A glycine at the very tip of the chain, the second of a terminal pair, marked the binding site on this target, a MoaD/ThiS family protein from Anaerolineae. The binder was a 120-residue nanobody, numbered here sequentially along its chain.

Target: MNVNIEFTGVSRVLTGQPGCSLTLNPGDTIREVIIALGKQYPALIGDIITKDGKNLVATNVFSLNGKKILHESDLQFQPADGDKLILLSLLAGG

Starting nanobody: QVQLQESGGGLVQAGGSLRLSCAASGSVFSINIMGWYRQAPGKQRELLASIFIEGDSFYADSVKDRFTISRDNAKNTVYLQINSLKPEDTAVYYCNSMDLGGSSPLLVYWGQGTQVTVSS

Modelled complex:
Amino acid sequence: MNVNIEFTGVSRVLTGQPGCSLTLNPGDTIREVIIALGKQYPALIGDIITKDGKNLVATNVFSLNGKKILHESDLQFQPADGDKLILLSLLAGG
Amino acid sequence: QVQLQESGGGLVQAGGSLRLSCAASGSVFSINIMGWYRQAPGKQRELLASIFIEGDSFYADSVKDRFTISRDNAKNTVYLQINSLKPEDTAVYYCNSMDLGGSSPLLVYWGQGTQVTVSS
């Protein structure tokens, strides 16, 4: 299962990339997305991803396919193959 | 090609209230997250509240008991009700929009700001 990540603002600067593709197991959730991003891009830890690598800092959210915002309570949400997640900072305004 | 215009600012005595409005015009069907921010002289711009197109909201801890964000999608307008105002709330208040309608990169728009001045 492939999930496409778009980085914006601070996350684009910290990763040095406009986005990436993650390969996940079927049934993996947003938590596994966050864990995978923190492992691939350690620079995200602290400002974007919490120090334990398992959550977004509260002012950061994912947009799902430009249609839905995934809040901290949605960590159990299971993305589908080909989903696009846009990583946003509310604190920065984008 | 979105234009944002804030209104509703002004001079108010401490303890008073204001309702700020942010009207969006242009290609507004792709606006997904709107927010209110403020900037006092000599300080960095700070997040106050955000509202998502489905109606869910986020509030900064410093204002969550006094400020309320809402939106009218038919009018492409976002509101900020600001209550129990204090002199430290004096700032220029800005709205912004993060357009997430499937476009890449993310499109971000800012209004020009409306002044709120709270007298003691």

In the starting complex, binder Tyr37, Leu47, Asn96, Met98 and Trp110 gathered around the target's tail, from Leu90 to Gly94, while CDR1 and CDR2 reached target Ile69 and His71. The effect of each substitution was inferred from a predicted interface, so structures and outcomes alike were computed, not measured. Each variant was built on the best design so far, called the parent.

## Variant 1: I53S/D56Y

The I53S/D56Y variant was predicted to engage the target more strongly than the starting nanobody, and became the parent. In CDR2, Asp56 had hydrogen-bonded to target His71, whereas Tyr56 packed against it. Ser53 grazed target Ile69, where Ile53 had lacked a steady partner. Binder Ile31 also gained contact with target Ile69, and binder Phe52 with target Val61. Ring-to-ring packing may suit the histidine, but neither substitution was tested alone.

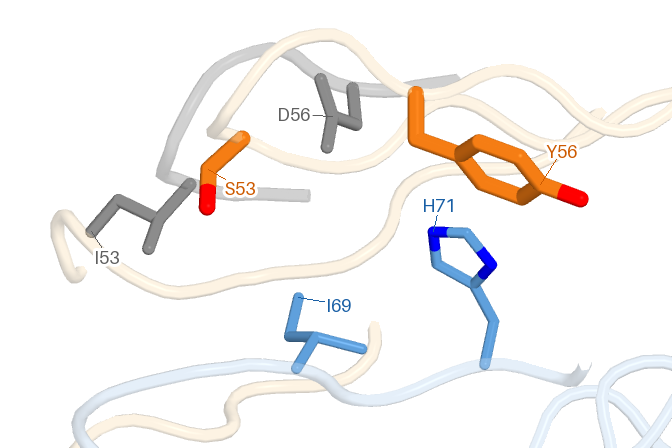
D56Y and I53S beside target Ile69 and His71, with old side chains in gray, new ones in orange and target residues in blue. The close-ups each come from a single predicted structure, whose polar contacts are dashed; the description keeps to bonds found in a majority of the models.

## Variant 2: N32Y

The predicted outcome of N32Y was a loss of engagement. Asn32 in CDR1 had only brushed target Ile69. The tyrosine lay against target Lys68 and Ile69, but binder Ile31 lost its own contact with that isoleucine, suggesting that the larger ring displaced a useful neighbor.

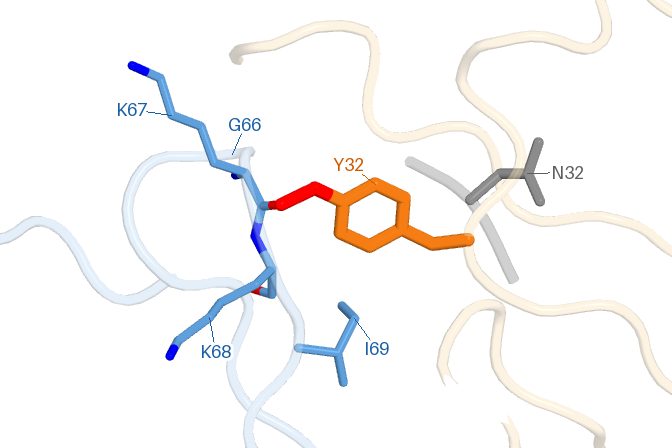
N32Y beside target Gly66, Lys67, Lys68 and Ile69.

## Variant 3: F58S/N96H

Introduced into the parent, F58S/N96H produced a large loss in predicted binding. Phe58 in CDR2 had covered target Ala58, Thr59 and Leu90, and Asn96 in CDR3 had hydrogen-bonded to the backbone of target Gly93. The variant could not be placed reliably. Removing the aromatic ring, crowding the tail with histidine, or both could have been responsible.

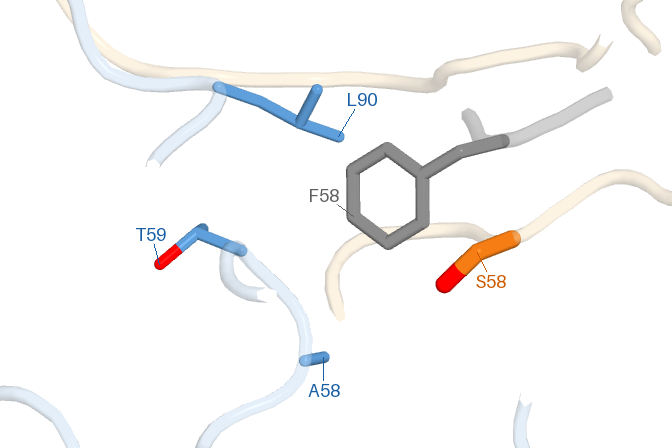
F58S with target Ala58, Thr59 and Leu90.

## Variant 4: I33Y

In the I33Y variant, the binder's modelled hold on the target was much weaker. Ile33 in CDR1 had rested against target Ile69 and Leu90. Tyrosine may be a poor fit for that aliphatic patch, although no dependable binding geometry emerged to confirm it.

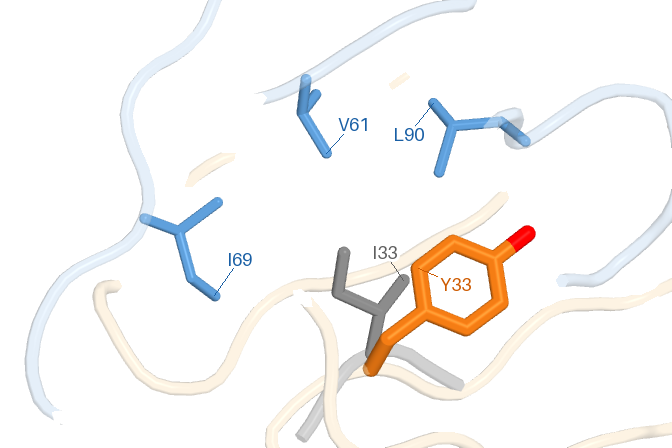
I33Y laid onto the parent's pose, with target Val61, Ile69 and Leu90.

## Variant 5: N96G/G101T/P105F

The N96G/G101T/P105F variant was predicted to engage the target far less strongly than the parent. Within CDR3, Gly96 gave up the hydrogen bond to target Gly93, Thr101 lost a faint contact with target Gly66, and Phe105 only just reached target Glu6. Binder Tyr37, Ser50 and Leu106 also lost packing against the tail. That pattern pointed toward the missing asparagine, without isolating it.

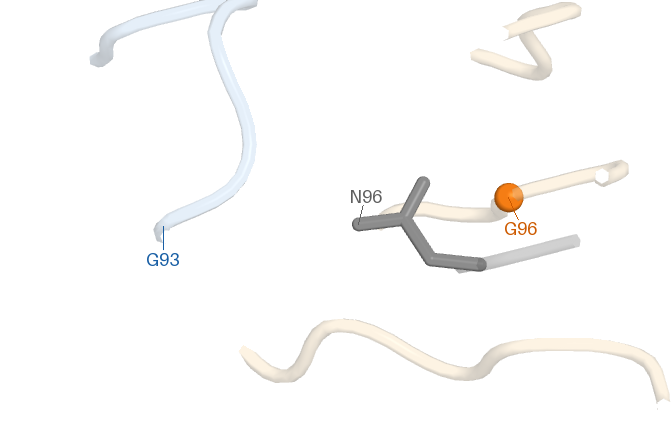
N96G next to target Gly93.

## Variant 6: L100I

The computed outcome of L100I was essentially no change in engagement, and the parent was kept. Leu100 in CDR3 had contacted target Ile69 and Leu88; isoleucine kept the former and traded the latter for target Gly66. The position seemed to accept either shape of a similarly sized hydrophobic side chain.

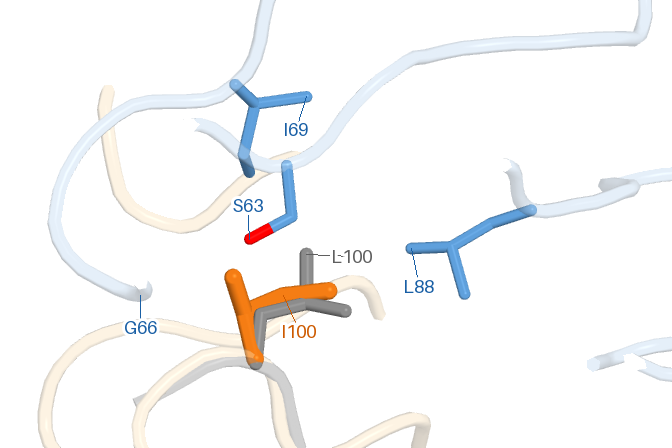
L100I among target Ser63, Gly66, Ile69 and Leu88.

## Variant 7: S57T/G101S

Introducing S57T/G101S produced a gain in predicted binding, and both substitutions were carried forward. Binder position 57 had no lasting target contact before or after, and Ser101 skimmed target Gly66 just as the glycine had. Binder Met98 gained packing against target Leu88, but the contacts of the substituted residues themselves did not explain the improvement.

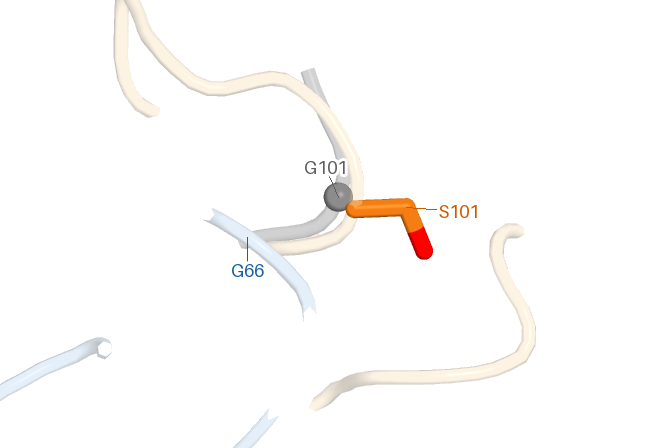
G101S next to target Gly66.

## Variant 8: I31P/F58W/S104D

With I31P/F58W/S104D, the predicted hold was much weaker. Pro31 lost the isoleucine's packing against target Lys67 and Ile69. Trp58 kept target Ala58 and Thr59 but lost Leu90, as did binder Ser50 and Phe52. Asp104 dropped the serine's hydrogen bond to target Glu6, perhaps through charge repulsion. New CDR2 contacts with target His71 and Ser73 did not compensate.

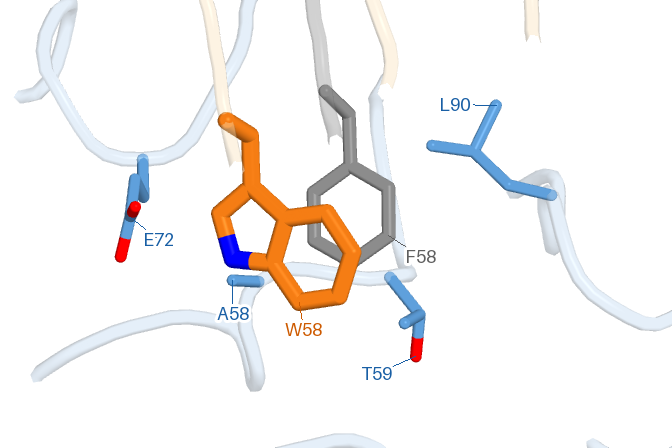
F58W with target Ala58, Thr59, Glu72 and Leu90.

## Variant 9: N32E/S50I

The N32E/S50I variant was computed to engage the target less strongly than the parent. Ile50 met target Leu90 as serine had, and Glu32 settled more fully onto target Ile69. However, binder Ile31 came away from target Lys67 and Ile69, and binder Leu47 from target Leu90. Binder Glu54 gained a hydrogen bond to target His71 but approached the like-charged target Asp74. As with N32Y, closer packing at position 32 may have come at its neighbor's expense.

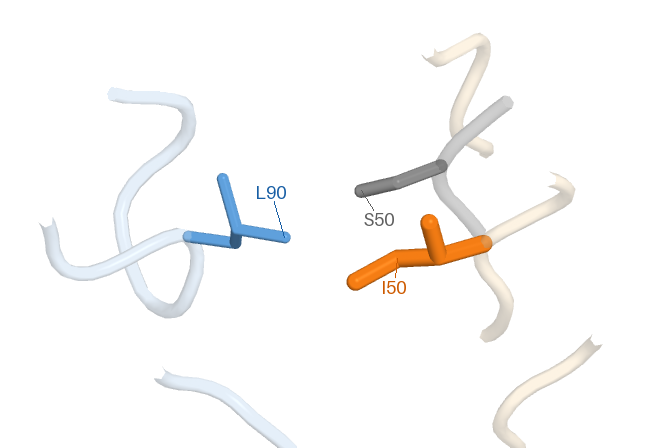
S50I next to target Leu90.

## Variant 10: E54D/F58Y/G102E

The outcome of E54D/F58Y/G102E was an improvement in predicted engagement, making it the new parent. Asp54 hydrogen-bonded to target His71, which Glu54 had only grazed. Tyr58 kept an aromatic ring on target Thr59 and Leu90. Glu102 replaced a glancing contact at target Gly66 with a salt bridge to target Lys67, and binder Leu106 picked up target Thr8. The new polar pairings were plausible contributors, though their shares could not be separated.

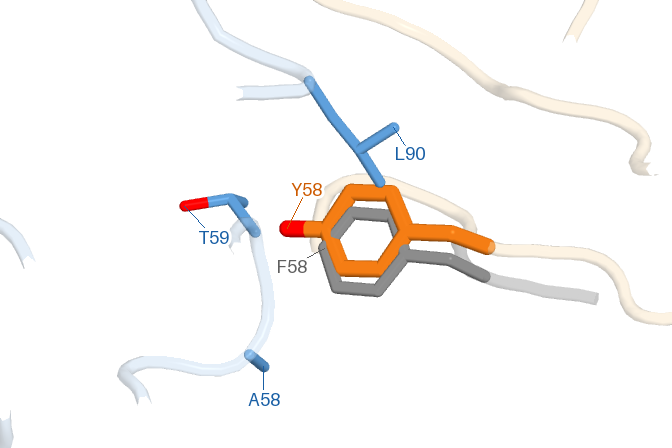
F58Y with target Ala58, Thr59 and Leu90.

## Variant 11: D54R/M98L

Placed in this parent, D54R/M98L produced a large loss in modelled binding. Asp54 had bonded to target His71, and Met98 in CDR3 had lain along target Leu90, Gly93 and Gly94. The new complex was too uncertain to interpret. Arginine reverses the charge and leucine branches where methionine is slender and flexible, so either could have spoiled the fit.

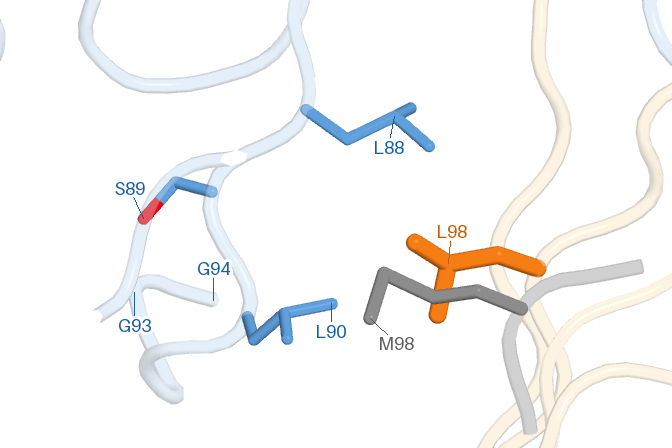
M98L with target Leu88, Ser89, Leu90, Gly93 and Gly94.

## Variant 12: D54G/S101V

In the D54G/S101V variant, the expected hold on the target was far weaker. Gly54 lost the hydrogen bond to target His71, while Val101 stayed in light contact with target Gly66, as serine had been. Binder Leu106 also left target Thr8. Losing the aspartate was the more visible change, but the valine may also have altered CDR3.

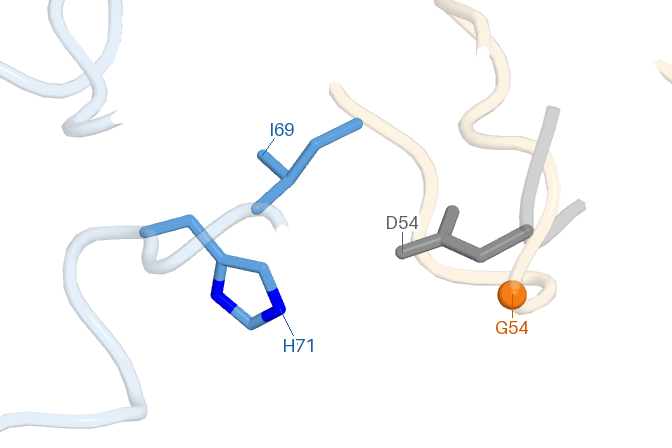
D54G beside target Ile69 and His71.

## Variant 13: Y58N/M98Q

The Y58N/M98Q variant was predicted to engage the target much less strongly, and the binder shifted position. Asn58 gave up target Thr59 and Leu90, hardly reaching target Ala58. Gln98 left the terminal glycines and hydrogen-bonded to the backbone of target Leu91. Binder Tyr37 moved its hydrogen bond from target Leu90 to Leu91, and binder Asn96 lost its bond to target Gly93. The new polar contacts apparently could not replace the original grip on the tail.

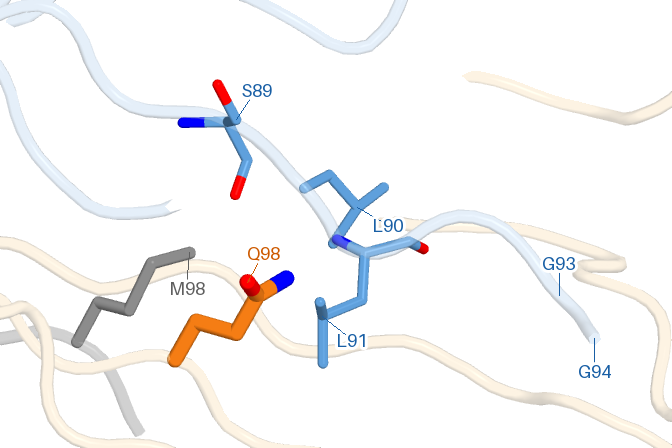
M98Q with target Ser89, Leu90, Leu91, Gly93 and Gly94.

## Variant 14: I31L/I33T/Y58F

For I31L/I33T/Y58F, the computed outcome was a loss of engagement. Leu31 failed to keep the isoleucine's contacts with target Lys67 and Ile69, and both Thr33 and Phe58 lost target Leu90. Binder Glu102 no longer packed against target Lys67, although binder Tyr56 gained a hydrogen bond to target Glu72. Since Phe58 had reached target Leu90 in earlier parents, the missing hydroxyl alone seemed an unlikely explanation.

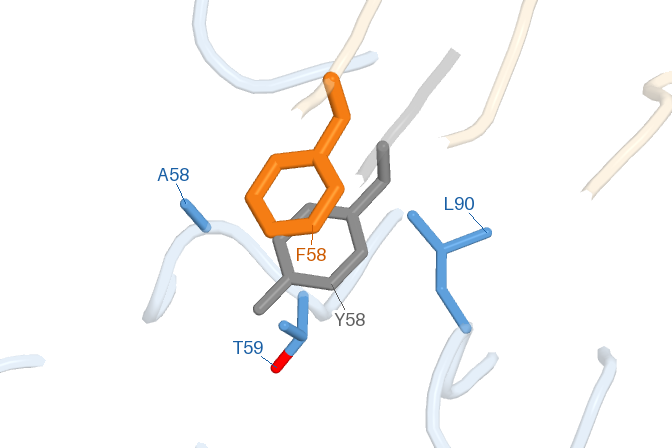
Y58F with target Ala58, Thr59 and Leu90.

## Variant 15: I33S/L100T

Introduced into the parent, I33S/L100T produced a steep drop in predicted binding. Ile33 had contacted target Leu90, and Leu100 had covered target Ser63, Ile69 and Leu88. No trustworthy arrangement was found for the variant. Both replacements were smaller and more polar, which probably left this largely hydrophobic surface poorly covered.

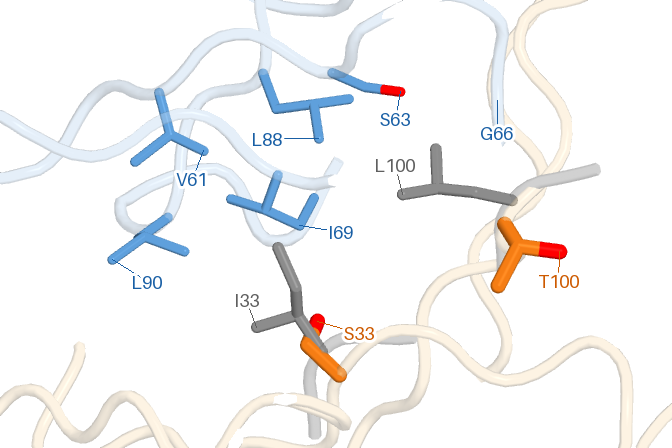
L100T and I33S laid onto the parent's pose, with target Val61, Ser63, Gly66, Ile69, Leu88 and Leu90.

## Variant 16: I31H/L106H

In the I31H/L106H variant, the modelled hold was weaker. His31 lost target Ile69 and only brushed Lys67, while His106 kept target Leu88 but lost Thr8 and Gly94. Binder Tyr58 also came off target Leu90. Despite gains elsewhere, including a hydrogen bond from binder Tyr56 to target Glu72, the polar rings appeared to pack less well than the aliphatic side chains.

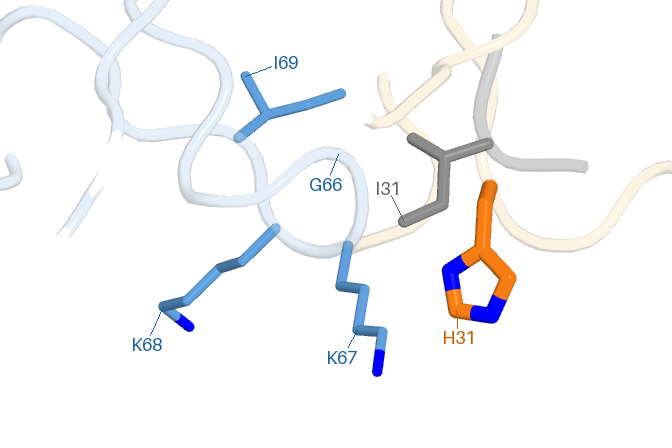
I31H beside target Gly66, Lys67, Lys68 and Ile69.

## Variant 17: D99N

The D99N variant was predicted to engage the target more strongly than the parent, and was retained. Neither Asp99 nor Asn99 in CDR3 made a stable target contact. Instead, binder Ser30 gained a hydrogen bond to the backbone of target Gly66, and binder Ile31 spread onto target Gly66 and Lys68, while binder Leu100 left target Ser63. Removing the charge may have helped indirectly, by letting the loops settle differently.

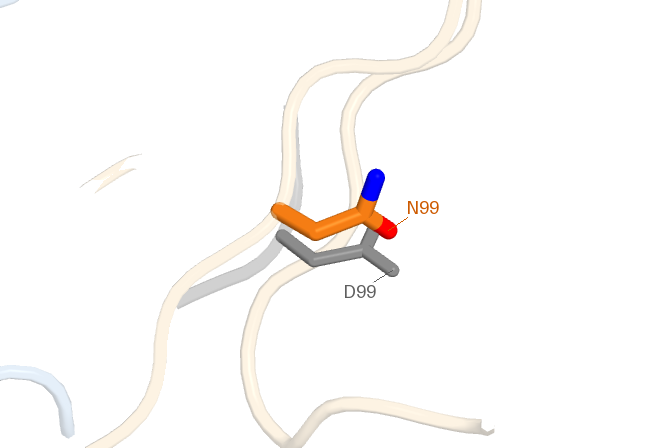
D99N, with no target residue close enough to be drawn.

## The resulting design

Variant 17 was the best overall, carrying I53S/E54D/D56Y/S57T/F58Y/D99N/G101S/G102E. Its predicted binding was far better than that of the starting nanobody, and its interface was modelled with confidence.

Final nanobody: QVQLQESGGGLVQAGGSLRLSCAASGSVFSINIMGWYRQAPGKQRELLASIFSDGYTYYADSVKDRFTISRDNAKNTVYLQINSLKPEDTAVYYCNSMNLSESSPLLVYWGQGTQVTVSS

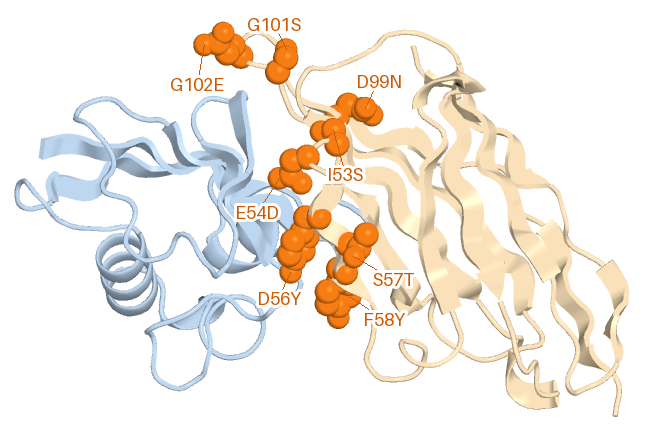
The whole final complex, with the target in pale blue, the binder in pale orange and the side chains that differ from the start as orange spheres.

## What the predictions favored

The predictions favored a binder that held the target's tail through backbone hydrogen bonds and close packing. Binder Tyr37 and Asn96 supplied the bonds, while Met98 and Trp110 lay against the glycine tip. Target Leu90 was best surrounded by aliphatic and aromatic side chains: binder Ile33, Leu47, Phe52, and tyrosine or phenylalanine at position 58.

Along target Gly66 to His71, the favored binder had isoleucine at 31, leucine or isoleucine at 100, Asp54 and Tyr56 facing the histidine, and Glu102 paired with target Lys67. Binder Leu106 covered target Thr8 and Leu88, and neutral asparagine was preferred to aspartate at binder position 99.

Tyrosine at binder position 32 or 33 was disfavored on its own. Combined substitutions gave less specific warnings against replacing binder Ile31, Asn96 or Met98, putting glycine or arginine at 54 or tryptophan at 58, and placing small polar side chains at 33, 58 or 100.